# Design review: a minibinder against the RelE toxin

The starting design was an 82-residue helical minibinder that sat with its third and fourth helices against RelE, the mRNA-degrading endonuclease of the RelBE toxin-antitoxin system from Methylomagnum ishizawai.

Target sequence, possibly one domain of the protein: MVTISPQAAIAIRSLLPQDRNRIEYQTHLLARFPDDEYILRHVQRLTGEKSTYLLRATPELRILFRYEQGETEVLDVVAHRRLEKMFYSVY

Starting binder sequence: MDELDKKVAKIADGLYKLLGLNYSEEEKKKIIKKAAKNPKVKLSKEDKLFINIHRKIRAFLKEKDEKKLARFILLLKAFKNS

Co-folded model of the target and the binder:
């Protein structure tokens, strides 16, 4: 079962249509995590987390999700460039 | 050391270690003072990362905004793995 958090839903709706279609497809594929080798090639468990993972859905877009006991929750969708700005900009 | 400062140090130091930022306490004080003194000062990428984490953790703890704090930490871990 895959659920979408409120934060992730907002992020997905803000994407350009082409990116949104790709991200929505990728979230459906997460229903097969951890059993799909294609998905596993693009997934990494977050350092310091037991149940939280990062899927590199496109060269720029990342899907952040939690997986526990067969249940997947998509927590956020973020662009790598936004993360760089968030952590390297001093205002 | 007051209660806010203790909480900030406890959380932020774990994150610095995770990111490989090995600053001494004196180096931390110097960077914080330098950035506060001149907002336009040029900082290395590592110093920028340090000060952004310091300021954000402190702000979220002061506001007692646990949801924003948790999200910030999670996004930082995503950034490291990105």
């Amino acid at each position: 079962m895959v659920t979408i958090s409120p934060q992730a839903a907002i992020a997905i709706r803000s994407l350009l249509p082409q990116d949104r279609n790709r991200i929505e497809y990728q979230t459906h594929l997460l229903a097969r995590f951890p059993d799909d080798e294609y998905i596993l090639r693009h997934v990494q468990r977050l350092t310091g987390e037991k149940s939280t993972y990062l899927l590199r859905a496109t060269p720029e877009l990342r899907i952040l999700f939690r997986y526990e006991q067969g249940e997947t929750e998509v927590l956020d969708v973020v662009a790598h460039r936004r993360l760089e700005k968030m952590f390297y900009s001093v205002y | 050391m007051d209660e806010l400062d203790k909480k900030v140090a406890k959380i932020a130091d774990g994150l610095y270690k995770l990111l490989g930022l090995n600053y001494s306490e004196e180096e931390k004080k110097k960077i914080i003072k330098k950035a506060a003194k001149n907002p336009k000062v040029k900082l290395s990428k590592e110093d920028k990362l340090f000060i952004n984490i310091h300021r954000k953790i402190r702000a979220f703890l002061k506001e007692k905004d646990e949801k924003k704090l948790a999200r910030f930490i999670l996004l930082l871990k995503a950034f490291k793995n990105s």

Binder L49 and N52 in helix 3, and F72, L75, L76 and F79 in helix 4, gathered around F87 in the target's C-terminal helix. Just beyond it, binder K48 and I51 met V90 in the target's tail. Helix 4 also crossed the target's strands, where binder L74 and A78 covered target L64 and binder R71 formed a salt bridge with target D76. Binder L18, K77, K80 and N81 reached the target loop running from L46 to E49.

All structures here were computed, and every effect on binding was judged from a predicted interface rather than measured. Each variant was built on the baseline, meaning the best design up to that point, and compared with it.

## 1. K45W/L74Y/S82R

With K45W/L74Y/S82R, computed binding went down sharply. In the baseline, binder K45 had rested on target Y88, binder L74 had covered target L64, and the binder's terminal S82 had hydrogen-bonded to target R62 and H80. The variant could not be placed reliably, so its contacts were unknown. Added bulk, or an arginine beside target R62, may have been responsible.

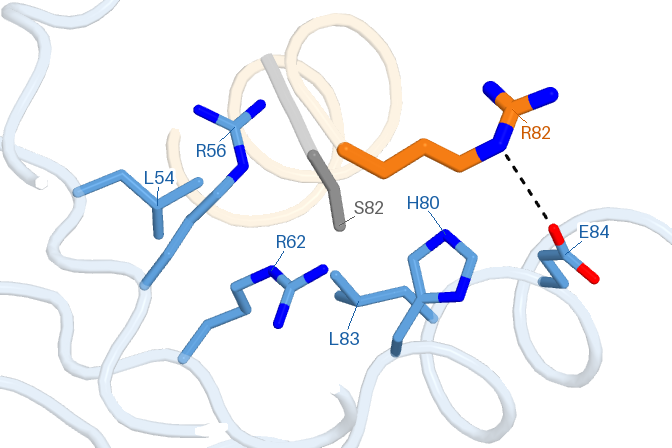
Binder S82R is shown near target R56, R62, H80 and E84, with the old side chain gray, the new one orange and target residues blue. Throughout, dashed lines are the polar contacts of just the one model drawn; the text goes by what most predictions agree on, which may be fewer bonds.

## 2. L74Y

L74Y alone, in helix 4, was predicted to be deleterious. The tyrosine stayed on target L64 and also reached target D76, while binder K80 lost touch with target T47. A larger ring with a polar tip may have suited this strand surface less well than leucine. The loss was smaller than in variant 1, suggesting that the other changes there had added to it.

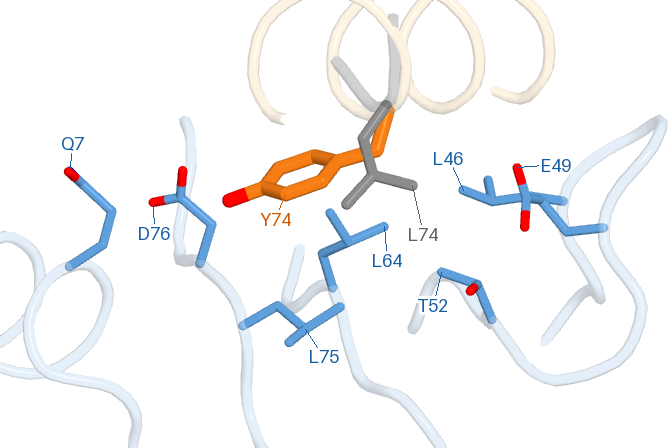
Binder L74Y is shown among target L46, E49, T52, L64 and D76.

## 3. L76A

L76A, also in helix 4, was computed to be favorable and became the baseline. Alanine still touched target F87, as leucine had. Binder F72 gained contact with target M86 and binder L74 with target L46, although binder N81 lost its hydrogen bonds to target T47. The smaller side chain may have let the helix settle more comfortably around the target's aromatic ring.

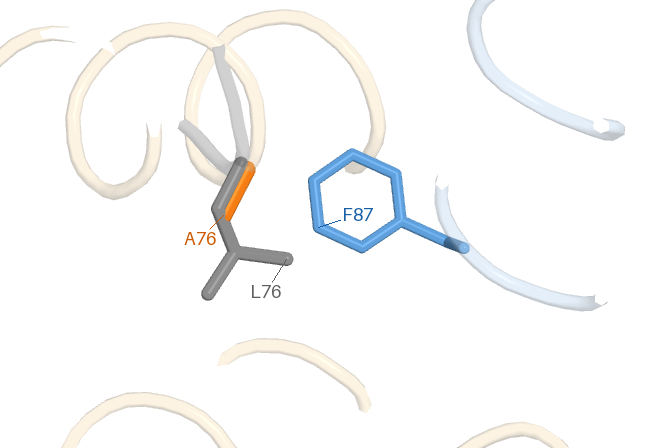
Binder L76A is shown beside target F87.

## 4. L18T/F79M/N81S

L18T/F79M/N81S was predicted to be neutral and was not carried forward. In helix 1, binder T18 kept the contact with target T47. In helix 4, M79 held target L83, F87 and Y88 but no longer E84, while binder S81 only grazed the target and lacked the asparagine's hydrogen bond to target Q44. Methionine seemed able to supply much of the ring's hydrophobic cover, though the changes could have offset one another.

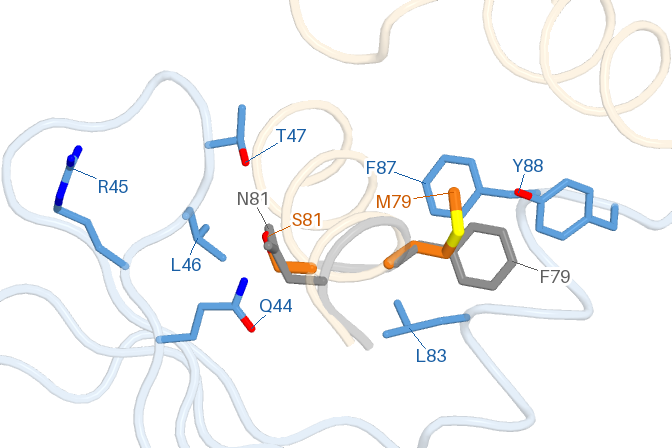
Binder F79M and N81S are shown with target Q44, L46, T47, L83, F87 and Y88.

## 5. A59K

A59K left computed binding about the same, and the baseline was retained. Neither alanine nor lysine at this helix 3 position made a lasting contact with the target, so the added charge apparently had nothing to act on across the interface.

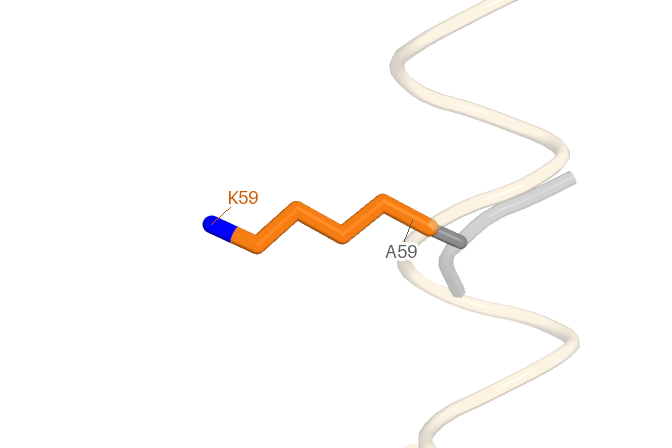
Binder A59K is shown, with no target residue near enough to draw.

## 6. K48E/L49Q/R71E

For K48E/L49Q/R71E, the predicted effect was strongly negative. Binder E48 lost the lysine's contact with target V90, and binder I51 left that residue too. Binder Q49 still lay against target F87 and Y88 and added a hydrogen bond to the F87 backbone. At binder position 71, the salt bridge with target D76 gave way to neighboring negative charges. Both that repulsion and the looser hold on the tail were plausible causes.

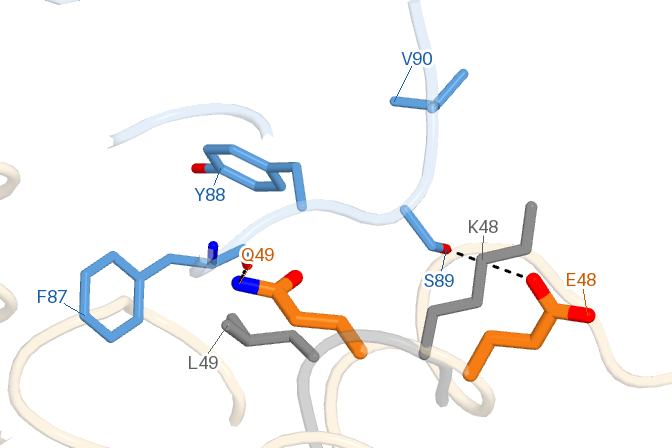
Binder L49Q and K48E are shown with target F87, Y88, S89 and V90.

## 7. K45F/A78S/F79K

K45F/A78S/F79K was computed to be highly unfavorable, and no dependable binding arrangement emerged. Previously, binder K45 had touched target Y88, binder A78 had met target L64, and binder F79 had spread across target L83, E84, F87 and Y88. Serine and lysine brought a hydroxyl and a charge to largely hydrophobic sites, where shedding water was probably costly. The share due to K45F could not be separated.

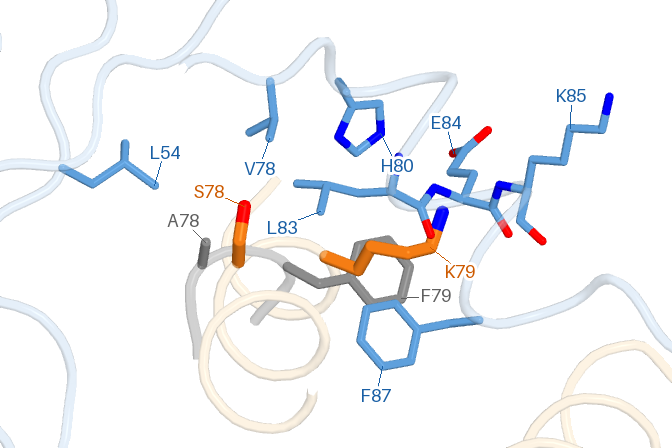
Binder F79K and A78S are overlaid on the baseline pose near target L54, V78, L83, E84 and F87.

## 8. L19I/R71M/A76E

L19I/R71M/A76E sent computed binding far down, leaving the binder's placement uncertain. Binder L19 in helix 1 had made no steady target contact. Methionine at 71 could not reproduce the salt bridge to target D76, and glutamate at binder position 76 put a charge where alanine had touched target F87. Either helix 4 change could have accounted for the drop.

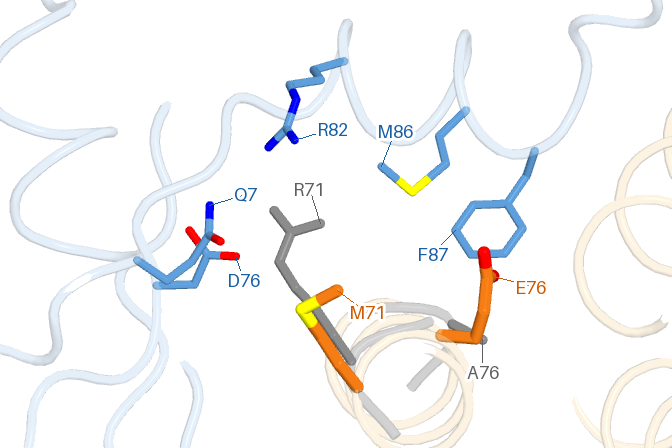
Binder R71M and A76E are overlaid on the baseline pose near target Q7, D76, R82, M86 and F87.

## 9. N52E/R55K/R71Q

N52E/R55K/R71Q was predicted to be strongly deleterious. Binder N52 had hydrogen-bonded to the backbone of target M86 and F87, whereas glutamate, which lacks the amide's donor group, made no stable contact. Binder K55 lost the arginine's faint touch on the tail, and binder K48 and I51 came off target V90. Binder Q71 reached target D76 with a hydrogen bond in place of the salt bridge. The interface thus appeared to suffer at both the tail and the strands.

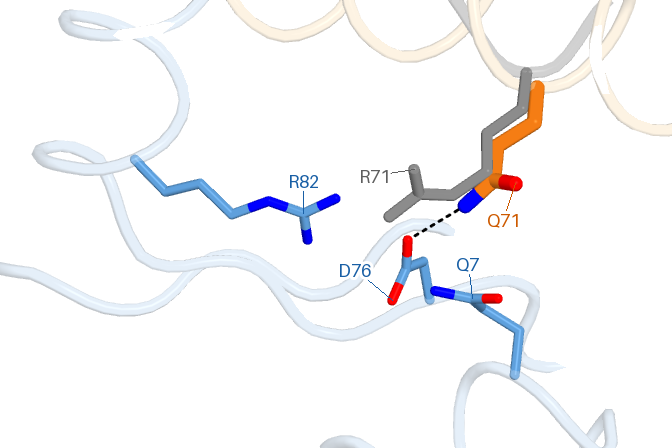
Binder R71Q is shown with target Q7, D76 and R82.

## 10. L49R/F72D/K77M

The predicted effect of L49R/F72D/K77M was large and negative, with no trustworthy complex to inspect. Binder L49 and F72 had flanked target F87 from helices 3 and 4, so making both charged probably spoiled its hydrophobic surroundings. Methionine at binder position 77 also removed the charge that had paired with target E49.

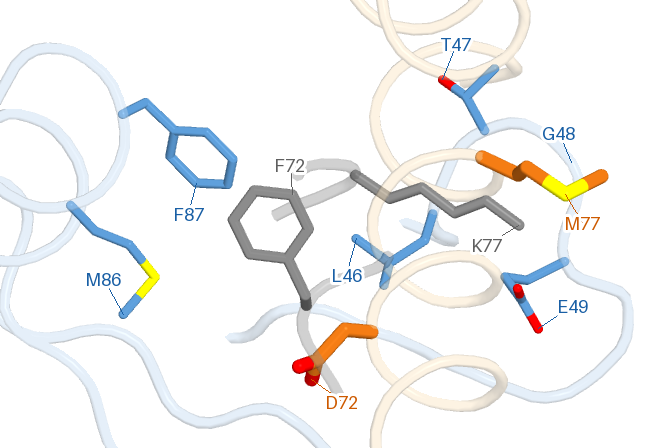
Binder K77M and F72D are overlaid on the baseline pose near target L46, E49, M86 and F87.

## 11. L75E/A78L/F79W

With L75E/A78L/F79W, all in helix 4, computed binding fell steeply. Binder E75 formed a salt bridge with target R82 but still lay against target L83, M86 and F87, probably a poor setting for a carboxylate. Binder L78 met target L46 and L54 instead of L64, and binder W79 kept the phenylalanine's partners. Binder K48 and I51 lost target V90, hinting that the added bulk or charge had shifted the fit.

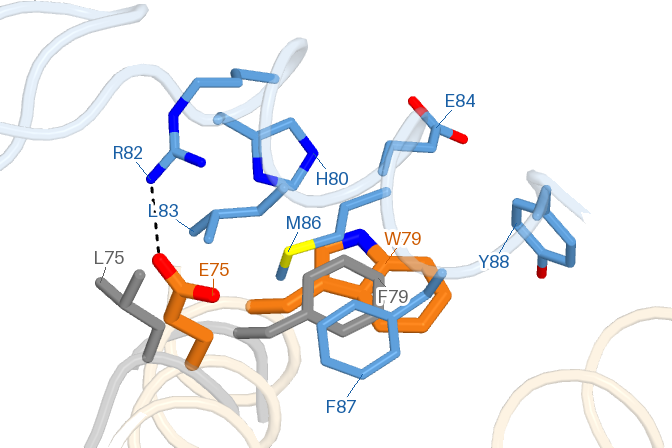
Binder F79W and L75E are shown with target R82, L83, E84, M86, F87 and Y88.

## 12. L18E/L43F/N81A

L18E/L43F/N81A was predicted to be beneficial and joined L76A in the baseline. Binder F43, in the loop before helix 3, reached target V90 where leucine had made no steady contact. Binder E18 only brushed target T47 and G48, and binder A81 gave up the hydrogen bond to target Q44 while keeping its backbone bond to target R56. Binder I53 also met target F87, and binder L49 gained a backbone-to-backbone hydrogen bond with it. A better grip on the target's C-terminal end was a reasonable explanation, but no single change could be credited.

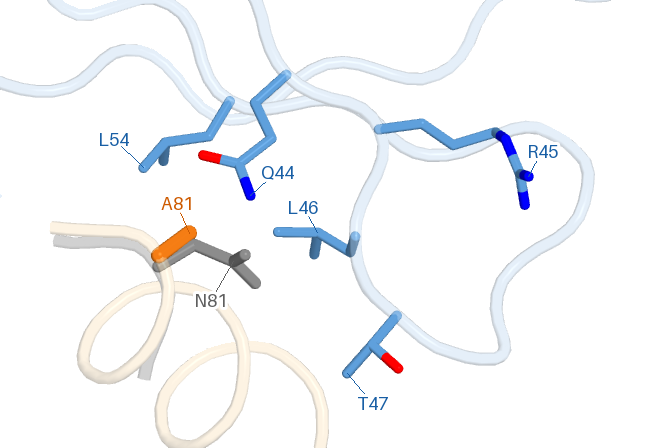
Binder N81A is shown with target Q44, R45, L46, T47 and L54.

## 13. K45L/R71Q/A76I

K45L/R71Q/A76I was computed to be very unfavorable. Binder L45 still touched target Y88, and binder I76 still touched target F87. Binder Q71 hydrogen-bonded to target Q7, but the salt bridge with target D76 was gone. That loss may have combined with renewed bulk at binder position 76, where trimming leucine to alanine had helped.

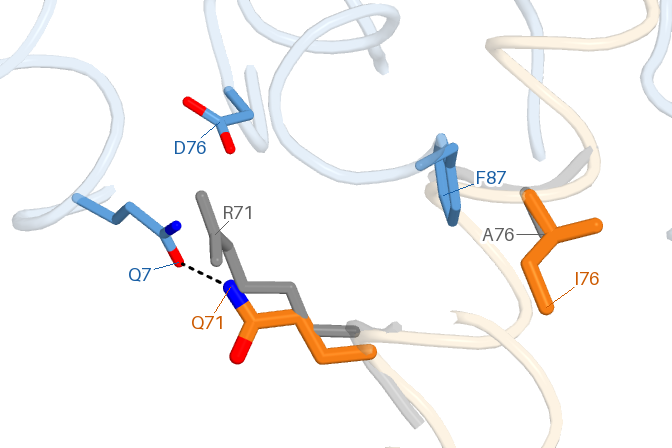
Binder R71Q and A76I are shown with target Q7, D76 and F87.

## 14. E18L/V41A/F79L

After E18L/V41A/F79L, computed binding was essentially unchanged, so the baseline stood. Restoring binder L18 recovered the contact with target T47, and binder loop position 41 stayed out of the interface. Binder L79 kept target L83 and F87 but no longer reached H80, E84 or Y88. As with methionine in variant 4, a smaller hydrophobic side chain appeared adequate here, at least alongside these other changes.

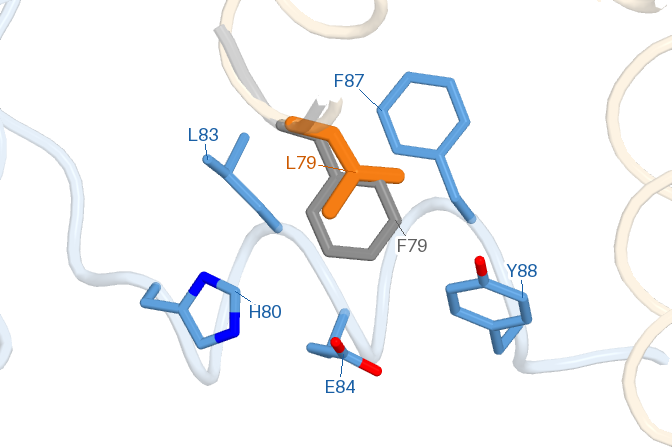
Binder F79L is shown with target H80, L83, E84, F87 and Y88.

## 15. K45R/N52S/L75I

K45R/N52S/L75I had a strongly negative predicted effect. Binder R45 gained a salt bridge with target E84, but the shorter binder S52 kept its hydrogen bond only to the backbone of target F87, losing that to S89. Binder I75 retained target F87 while losing L83 and M86. Isoleucine branches closer to the backbone than leucine, so both of these mild-looking shortenings of reach may have mattered.

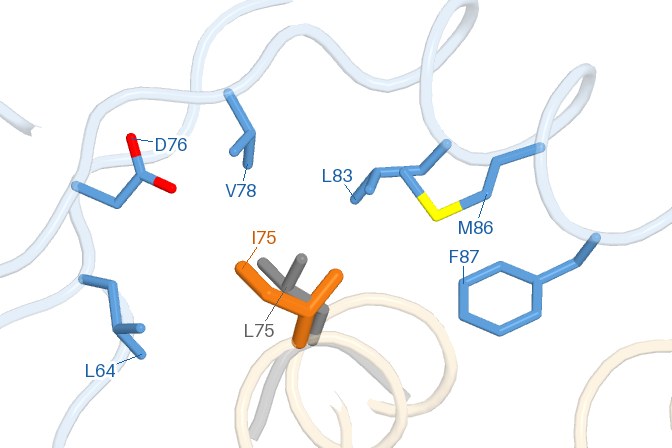
Binder L75I is shown among target L64, V78, L83, M86 and F87.

## 16. M1P

M1P was predicted to be neutral and was not kept. The binder's first residue had no persistent contact with the target in either form. The backbone hydrogen bond from binder S82 to target R56 disappeared, apparently at little cost.

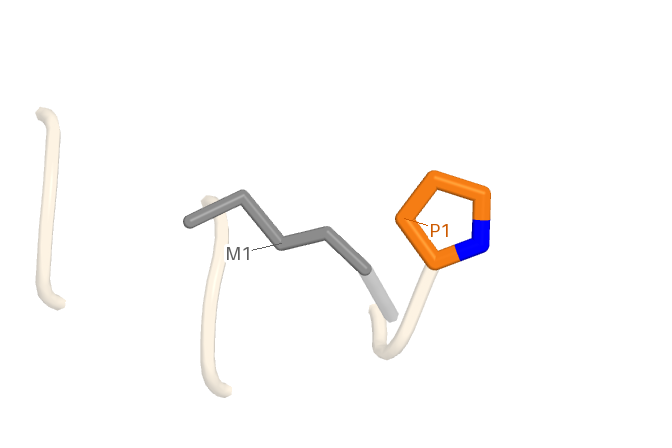
Binder M1P is shown, with no target residue within drawing range.

## 17. K30E/K56G/F60Y

With K30E/K56G/F60Y, computed binding went up, and all three changes entered the baseline. Binder position 30 in helix 2 and positions 56 and 60 in helix 3 made no steady target contact before or after, so the contacts did not explain the gain. An effect on the binder's own fold or overall charge was possible but untested.

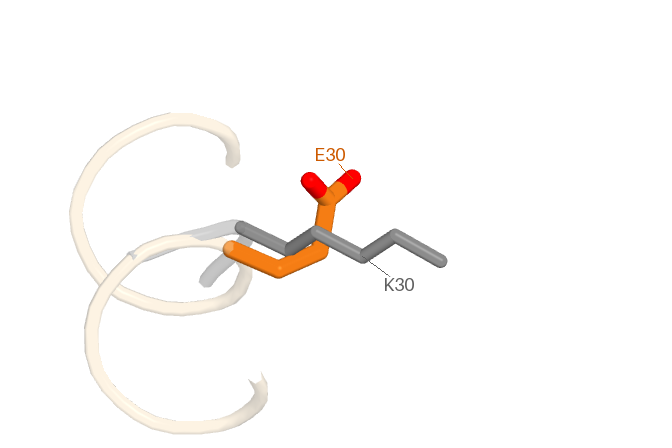
Binder K30E is shown, with no target residue close enough to appear.

## 18. K48Q/L74K/A78G

K48Q/L74K/A78G was predicted to be severely deleterious. Binder Q48 kept target Y88 and V90, though binder F43 lost the latter. Binder K74 added a salt bridge with target E49 but brought a charged residue against target T52 and L64. Binder G78 scarcely reached target L54, where alanine had rested. Poorer hydrophobic cover of the strands, along with glycine's tendency to loosen a helix, may have outweighed the new charge pair.

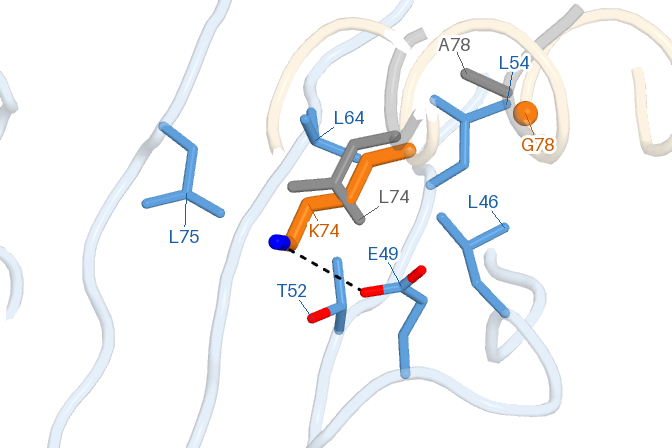
Binder L74K and A78G are shown with target L46, E49, T52, L54 and L64.

## 19. K48A/L49S/K77I

K48A/L49S/K77I was computed to be unfavorable and was set aside. Binder A48 kept target Y88 but lost V90, and binder S49 preserved the backbone hydrogen bond to target F87 without the leucine's packing. Binder I77 remained against the target loop, yet lacked the lysine's salt bridge to target E49 and hydrogen bond to the T47 backbone. Each change removed an interaction, so the cost may have been shared.

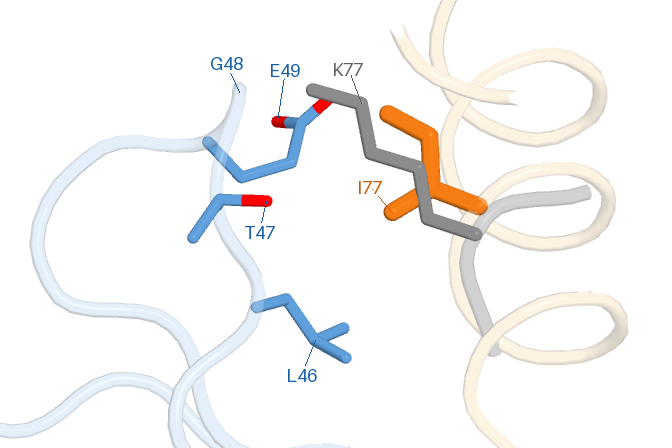
Binder K77I is shown with target L46, T47, G48 and E49.

## The resulting design

Variant 17 was the best design overall, with predicted binding far above that of the start and a confidently modelled interface. It combined L76A, L18E/L43F/N81A and K30E/K56G/F60Y.

Final binder sequence: MDELDKKVAKIADGLYKELGLNYSEEEKKEIIKKAAKNPKVKFSKEDKLFINIHRGIRAYLKEKDEKKLARFILLAKAFKAS

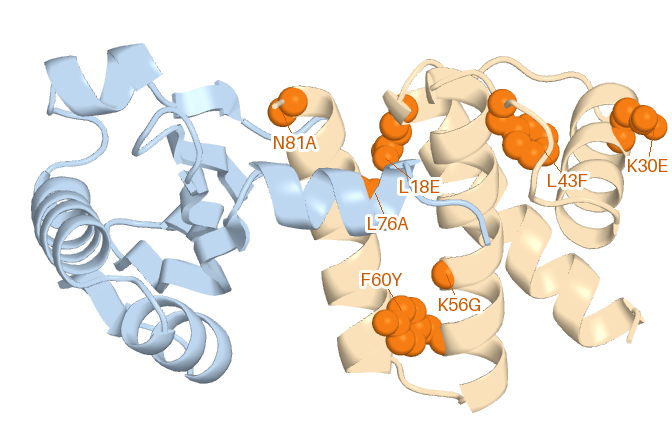
The final complex is shown with the target pale blue, the binder pale orange and side chains that differ from the start as orange spheres.

## What this target wanted from a binder

The predictions favored a hydrophobic enclosure for target F87 and its helix, supplied by binder L49, I53, F72, L75, A76 and F79. Alanine over leucine at binder position 76 was the only gain traced to a single change. Methionine and leucine at 79 appeared in neutral variants, whereas every variant that put a charge at 49, 72, 75, 76 or 79 fared far worse.

Along the target's tail, the favored design placed binder F43, K48 and I51 against target V90 and used the amide of binder N52 to hydrogen-bond to the backbone. Over the target's strands, the predictions preferred binder L74 and A78, compact nonpolar side chains facing target L64 and L54. They also favored positive partners for the nearby acids, binder R71 for target D76 and binder K77 for target E49. Every variant replacing either of those binder residues lost computed binding, while the side-chain hydrogen bonds of binder N81 appeared dispensable.

Most of these preferences were inferred from changes made in groups. Taken together, the predictions argued against charges in the hydrophobic center, extra bulk at binder positions 74 and 76, and loss of reach at 52 and 75, even when the same variant gained a salt bridge.